# Nanobody design against an FeS cluster biogenesis protein

The target was a bacterial FeS cluster biogenesis domain-containing protein.

Target sequence: MITLTDAAATYIRALLTKKGDHAEFRLSLKKTGCSGYSYAPNVIAQLNDNDICVETDKGLKIYLDSRYTDYLKGLVIDYRDENTMGLKQKRLVFINPNEESRCGCGESFNIEK

Starting nanobody (both chains numbered sequentially): QVQLVESGGGSVQAGGSLRLSCAASGNTDSIKVLGWFRQGPGKEREGVASILREYNVAYYTDSVKGRFTISQDNAKNTIYLQMNSLKPEDTAMYFCAGKSDYGGRLLKPSNYDYWGRGTQVTVSS

The two are predicted to dock like this:
Amino acid sequence: MITLTDAAATYIRALLTKKGDHAEFRLSLKKTGCSGYSYAPNVIAQLNDNDICVETDKGLKIYLDSRYTDYLKGLVIDYRDENTMGLKQKRLVFINPNEESRCGCGESFNIEK
Amino acid sequence: QVQLVESGGGSVQAGGSLRLSCAASGNTDSIKVLGWFRQGPGKEREGVASILREYNVAYYTDSVKGRFTISQDNAKNTIYLQMNSLKPEDTAMYFCAGKSDYGGRLLKPSNYDYWGRGTQVTVSS
């Protein structure tokens, strides 16, 4: 189960509406040079064959990269103010019970097998 | 600056139920995650359940899923552990713990900053 706050669900729905009728929200991880991985949210127009569809607690579908499905389940997604380089702005925030550690910048984390 | 006090432990026959409470006091606004941990005889301390206070989202270790329920009353700065269908294997000292951030595994004891003294739970066959 992936949990969305009302703020996150509202924000994601707005992104999907802006993209068009066939838009879907996809979540994966990408490697970084900071401490290993970061969250890679994306709005896609075409579904990937290997993605796993997950219903959320807000009735919104999220497609997960099948490589990271076990790691991404149990995730809480919020949309709130973050202070980045002295600039406060709202962005998606990911809280994951399975993270091992985070980089000092807070943008990257390690995955333990 | 943060104190955690457990209560509700005791002895019960297998199949019975107990409800643990943990009252938090002091600088409780700094605590993001509260959880229950246990240590049985000759065993390492292990995570049982945790809850994200702001989001009211709970996580459980596999051996207690469907039997135990963590809940909270944030107005009282208190969490609960309802333990049903108790087994002799559940016998342990149960600890309340708190952490000030969301980072790291939420059932790993080394990630928690504040600890209570514990309350004993004994399940007889």
């Amino acid at each position: 189960m992936i949990t969305l706050t009302d703020a996150a669900a509202t924000y994601i729905r707005a992104l999907l509406t802006k993209k068009g009728d066939h838009a879907e929200f996809r979540l994966s991880l990408k490697k970084t040079g900071c401490s290993g991985y970061s969250y890679a949210p994306n709005v896609i127009a075409q579904l990937n064959d290997n993605d796993i569809c997950v219903e959320t607690d807000k009735g919104l579908k999220i497609y997960l990269d099948s490589r990271y499905t076990d790691y991404l389940k149990g995730l809480v997604i919020d949309y709130r103010d973050e202070n980045t380089m002295g600039l406060k702005q709202k962005r998606l925030v990911f809280i994951n019970p399975n993270e091992e550690s985070r980089c000092g910048c807070g943008e990257s984390f390690n995955i333990e097998k | 600056q943060v104190q955690l006090v457990e209560s509700g432990g005791g002895s019960v026959q297998a199949g019975g139920s107990l409800r643990l409470s943990c009252a938090a006091s002091g600088n409780t606004d700094s605590i993001k995650v509260l959880g229950w941990f246990r240590q049985g005889p000759g065993k390492e301390r292990e995570g049982v359940a945790s809850i994200l206070r702001e989001y009211n989202v709970a996580y459980y270790t596999d051996s207690v899923k469907g039997r135990f329920t963590i809940s909270q009353d944030n107005a009282k700065n208190t969490i609960y552990l309802q333990m049903n269908s108790l087994k002799p294997e559940d016998t342990a000292m149960y600890f309340c713990a708190g952490k000030s951030d969301y980072g790291g595994r939420l059932l790993k004891p080394s990630n928690y900053d504040y600890w209570g003294r514990g309350t004993q739970v004994t399940v007889s066959s």

All structures and effects described here came from computation, and none was measured in the laboratory.

## The CDR3 and CDR2 loops

The first variant changed G to P at position 104 in the binder's CDR3, and it ranked worse than the starting design, which remained the reference. The glycine had only grazed target N96, P97, E99 and E100, whereas proline rested against E99, E100 and S101. Closer contact did not help, perhaps because the loop needed glycine's backbone freedom.

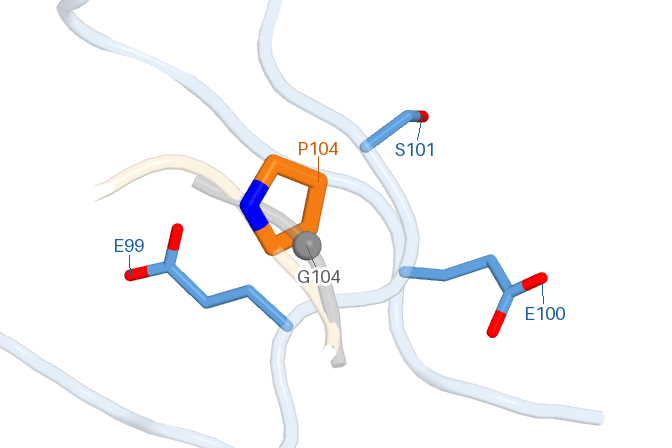
G to P at position 104 beside target E99, E100 and S101, with the old side chain gray, the new one orange and the target blue. Only one of the repeated predictions is pictured each time, with dashes for its possible hydrogen bonds; the discussion ignores those that don't recur across predictions.

The next variant combined L to F at position 52, Y to W at 55, Y to H at 102 and L to G at 106. It ranked far worse, and the model could not place it reliably. In the reference, binder Y55 lay against target T5, V76, D78 and I95 and hydrogen-bonded to D78 and R80. Binder L52 brushed V76 and I95, Y102 touched I95, and L106 met P97. Any of these could have been disturbed.

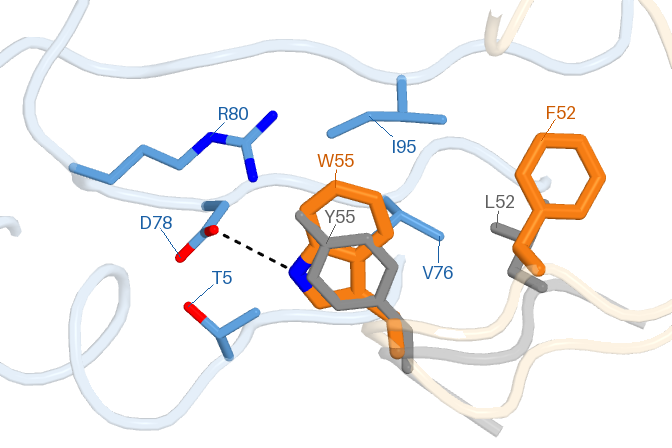
Y to W at position 55 and L to F at 52, with target T5, V76, D78, R80 and I95.

Changing K to L at position 108 in CDR3 left the ranking about level, and the mutation was not kept. Leucine lost the lysine's faint contact with target E100, which apparently contributed little.

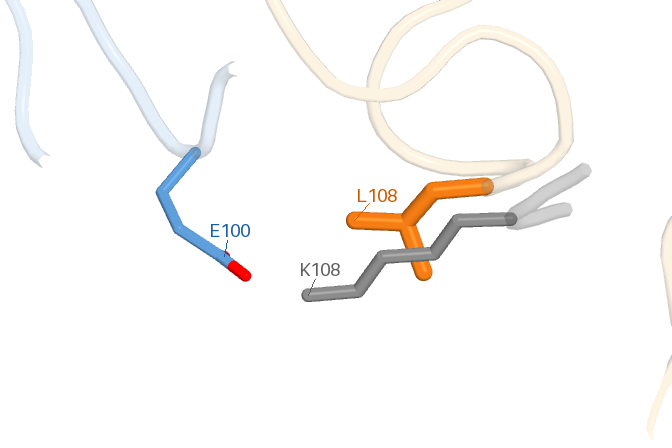
K to L at position 108 near target E100.

Together, G to H at position 103 and R to K at 105 were predicted to stabilize the complex. Histidine formed a hydrogen bond to target R102, where glycine had made no lasting contact. Lysine preserved the arginine's contact with target N98, backbone hydrogen bond with E99 and salt bridge with E100. The new bond was a plausible source of the gain, though neither mutation was tried alone. This variant became the reference.

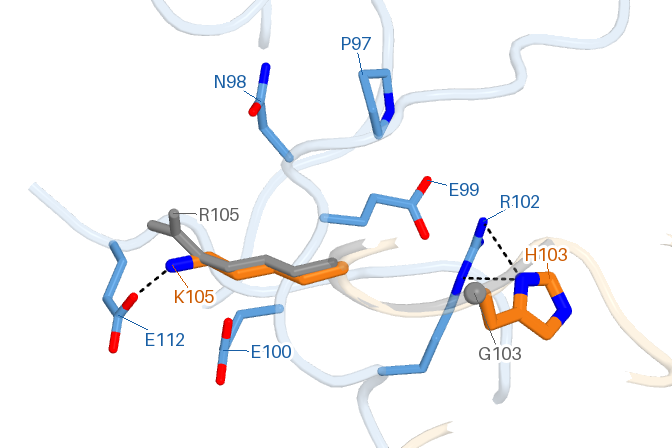
G to H at position 103 and R to K at 105, with target N98, E99, E100 and R102.

## The target's strands and neighboring loop

Pairing Y to F at position 55 with G to E at 104 ranked far worse. Phenylalanine kept the tyrosine's packing but, lacking a hydroxyl, lost its hydrogen bonds to target D78 and R80. The new glutamate lay against target E100 and S101, bringing like charges together. Binder L52 also lost its contacts, and L106 its backbone bond to target P97. Either mutation could have been responsible.

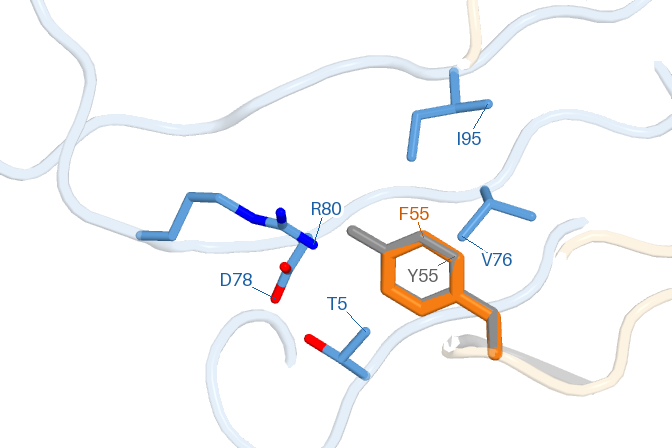
Y to F at position 55 among target T5, V76, D78, R80 and I95.

V to I at position 33 in CDR1 made no appreciable difference and was not retained. Neither side chain engaged the target. The backbone bond from binder L106 to target P97 disappeared without evident cost.

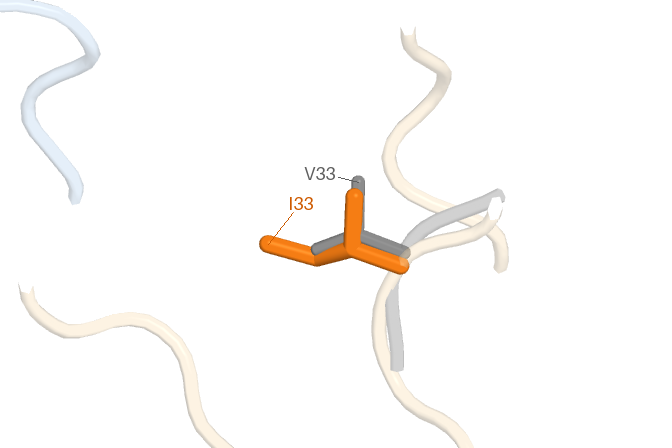
V to I at position 33, with no target residue close enough to draw.

Replacing E with G at position 54 in CDR2 was predicted to destabilize the complex. The glutamate had formed a salt bridge with target R80 while lying near the like-charged D78. Glycine made no steady contact, and binder L106 again lost its backbone bond. The result suggested that the attraction had outweighed the repulsion.

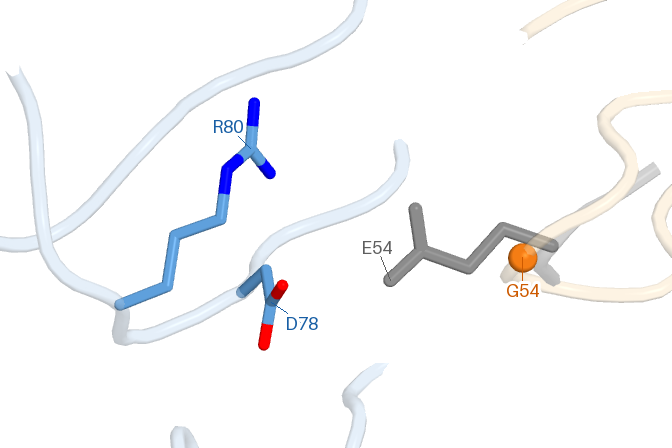
E to G at position 54 beside target D78 and R80.

With L to W at position 106, the design ranked worse. Leucine had touched target P97 and bonded to its backbone. Tryptophan spread across I95, N96 and P97 without that bond, while binder L52 lost contact with target V76 and I95. The large ring may have crowded the site.

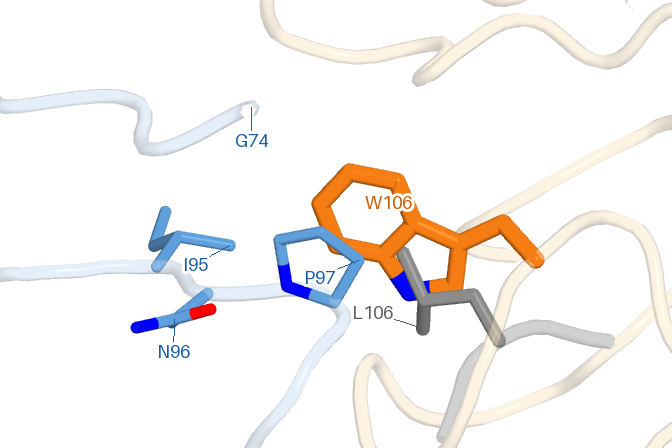
L to W at position 106, with target G74, I95, N96 and P97.

A variant carrying E to Q at position 54, V to I at 57, H to A at 103 and K to F at 105 ranked far worse and had no dependable docked structure. It removed the charges that paired with target R80 and E100 and the histidine that bonded to R102. It also enlarged binder V57, which had rested against target T3 and V76. The individual effects could not be separated.

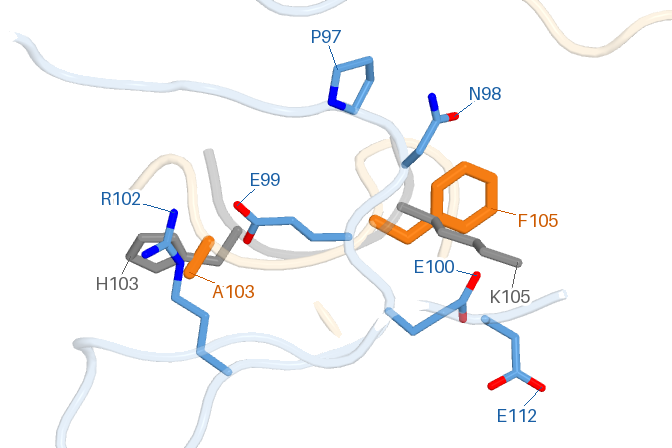
K to F at position 105 and H to A at 103, with target N98, E99, E100 and R102.

L to F at position 106 was predicted to stabilize the complex, and it was carried forward. Phenylalanine covered target I95, N96 and P97, giving up leucine's backbone bond. Binder L52 lost its packing, and K105 its contact with target N98. Tryptophan had reached the same residues, so contacts alone did not explain the difference. The smaller ring probably fitted this largely nonpolar patch more comfortably.

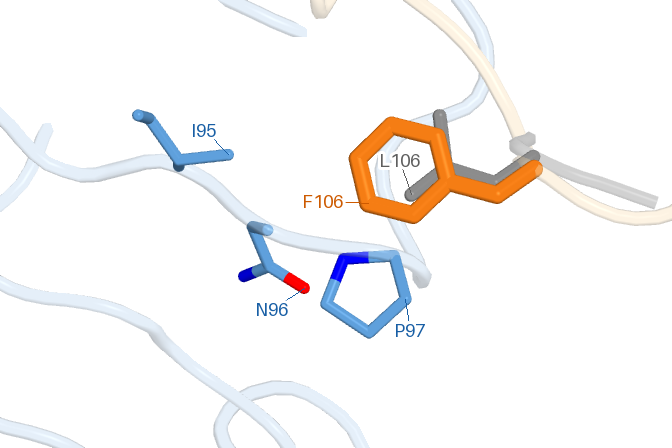
L to F at position 106 against target I95, N96 and P97.

## Around the CDR2 tyrosines

Combining L to I at position 52, V to L at 57, Y to D at 59 and K to F at 105 ranked far worse, leaving the binding mode uncertain. Binder Y59 had lain against target G74 and P97 and hydrogen-bonded to the G74 backbone. A short, charged aspartate would poorly replace that ring, but the lost charge at 105 or the reshaped aliphatic residues could also have mattered.

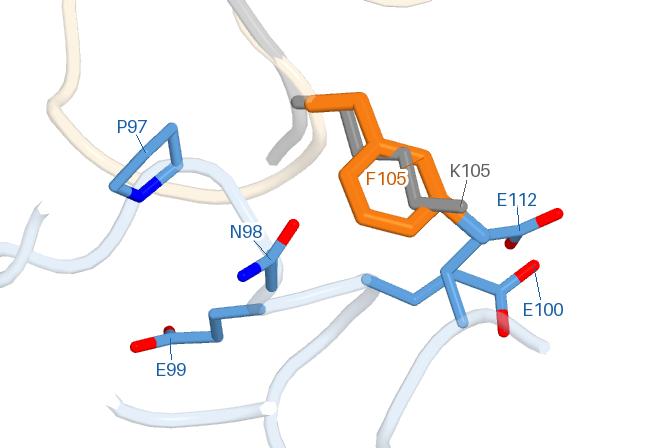
K to F at position 105 near target P97, N98, E99 and E100.

The mutations Y to S at position 55, Y to T at 59, Y to K at 102 and H to S at 103 together ranked far worse. No credible arrangement of the complex emerged. They stripped away rings that had covered target V76, I95, P97 and R102, a likely but collective explanation.

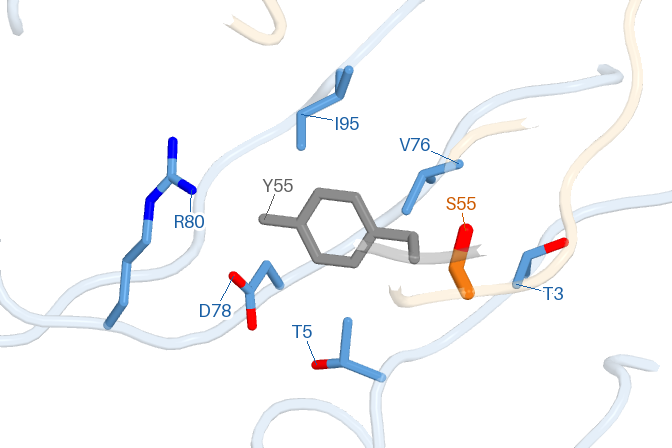
Y to S at position 55, with target T5, V76, D78, R80 and I95.

Next came Y to T at position 55, Y to E at 59, G to I at 104 and K to E at 108. This variant ranked far worse and could not be docked with confidence. Besides removing both CDR2 tyrosines, it restricted the CDR3 backbone and put a negative charge at a position near target E100.

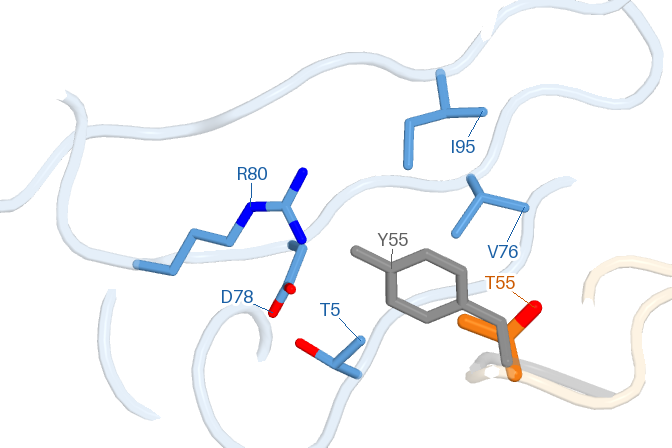
Y to T at position 55, overlaid on the reference pose with target V76, D78, R80 and I95.

On its own, Y to R at position 59 was predicted to destabilize the complex greatly. Yet arginine kept the backbone bond to target G74 and the packing against G74 and P97. Elsewhere, binder K108 gained a salt bridge with target E100, and F106 lost contact with N96. These shifts did not account for so large a drop. A rigid, neutral ring may simply have suited the site better than a flexible, charged chain.

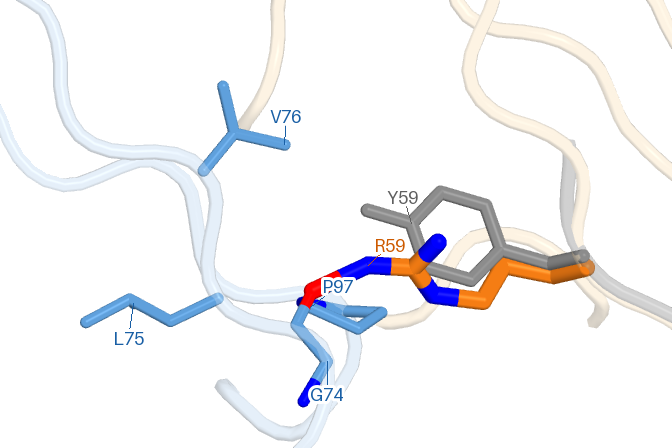
Y to R at position 59 beside target G74, L75, V76 and P97.

The ranking held roughly steady with L to M at position 52, so leucine stayed. Methionine settled against target V76 and I95, which leucine had only skimmed. Binder K105 regained target N98, while F106 gained a backbone bond to P97 but lost I95 and N96. The gains and losses seemed to cancel.

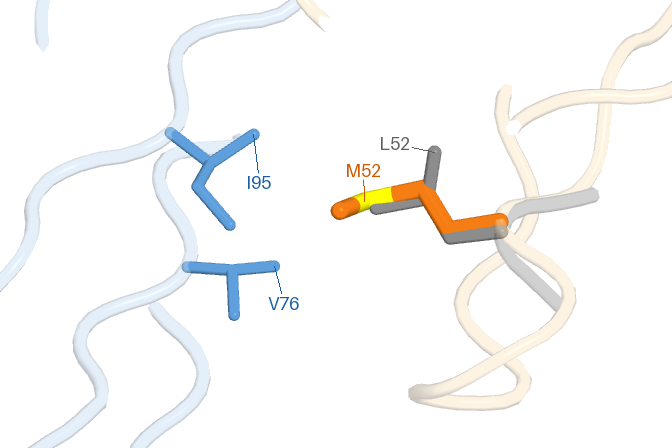
L to M at position 52 against target V76 and I95.

Changing Y to V at both positions 55 and 59 ranked far worse, with no trustworthy placement on the target. Valine is hydrophobic, but it offers neither tyrosine's reach nor a hydroxyl for bonding to target D78, R80 or G74.

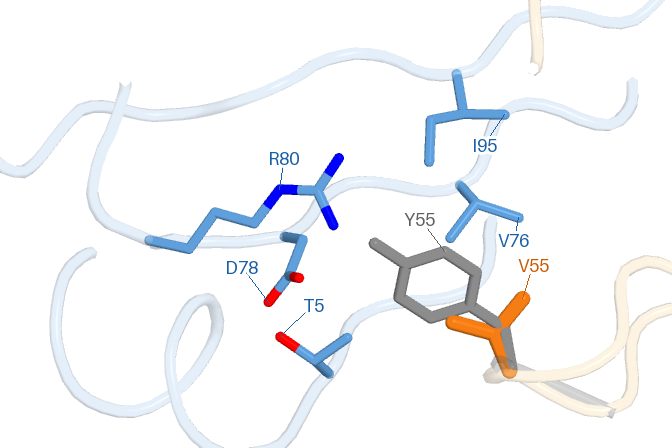
Y to V at position 55, overlaid on the reference pose with target V76, D78, R80 and I95.

## CDR3 along the target's E100 loop

A variant with K to R at position 99, H to G at 103, F to L at 106 and K to R at 108 ranked far worse. Binder position 99 made no lasting contact with either side chain. Glycine lost the hydrogen bond to target R102, and leucine touched P97 but not I95 or N96. Binder R108 gained a salt bridge with target E100, which apparently could not offset undoing the earlier mutations.

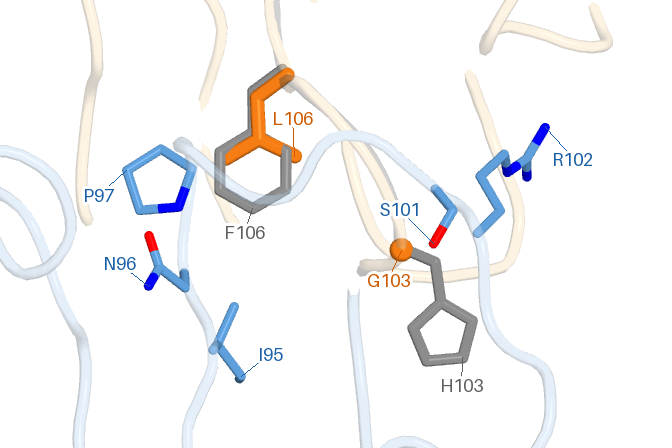
F to L at position 106 and H to G at 103, with target I95, N96, P97 and R102.

The combination of V to I at position 33, R to V at 53, K to R at 105 and K to R at 108 ranked better and became the reference. Positions 33 and 53 stayed clear of the target, and R105 preserved the lysine's interactions with target E99 and E100. Binder R108 again formed a salt bridge with E100, now with H103 and F106 in place. That bridge may have helped, but no variant isolated it.

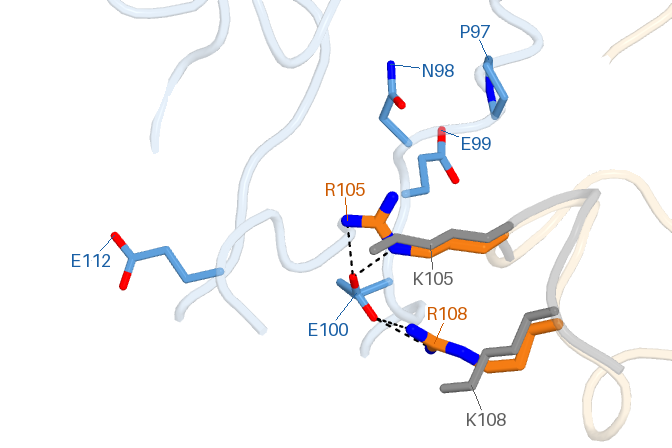
K to R at positions 105 and 108, with target N98, E99 and E100.

## What the target wants from a binder

That last variant was the best overall and ranked far better than the start, with a confidently predicted interface. It carried I33, V53, H103, F106 and R108, while position 105 had returned to arginine.

Final nanobody: QVQLVESGGGSVQAGGSLRLSCAASGNTDSIKILGWFRQGPGKEREGVASILVEYNVAYYTDSVKGRFTISQDNAKNTIYLQMNSLKPEDTAMYFCAGKSDYHGRFLRPSNYDYWGRGTQVTVSS

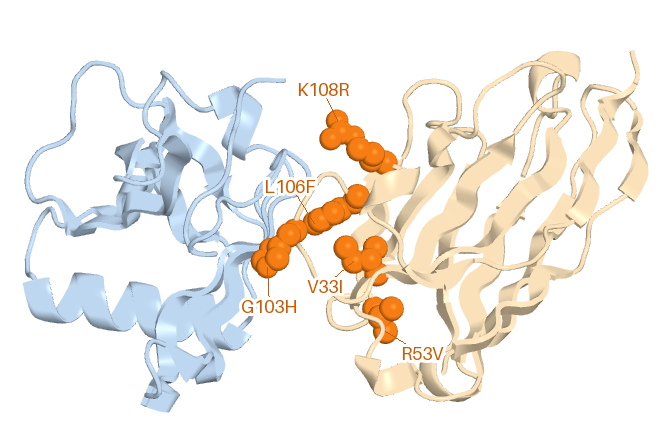
The final complex, with the target pale blue, the binder pale orange and side chains that differ from the start as orange spheres.

In CDR2, the predictions favored tyrosines that both pack and hydrogen-bond: Y55 at target V76, D78, R80 and I95, and Y59 at G74 and P97. They also favored an acidic residue at 54 facing target R80. Binder V57 and Y102 supplied further nonpolar contact, although neither was changed alone.

In CDR3, the preferred pattern was histidine at 103 against target R102, glycine at 104, phenylalanine at 106 over target I95 to P97, and positive side chains at 105 and probably 108 facing target E100.

The predictions argued against replacing either CDR2 tyrosine, removing E54, stiffening position 104 or enlarging 106 to tryptophan. Added contacts did not by themselves improve a design, and side-chain shape appeared to matter as well.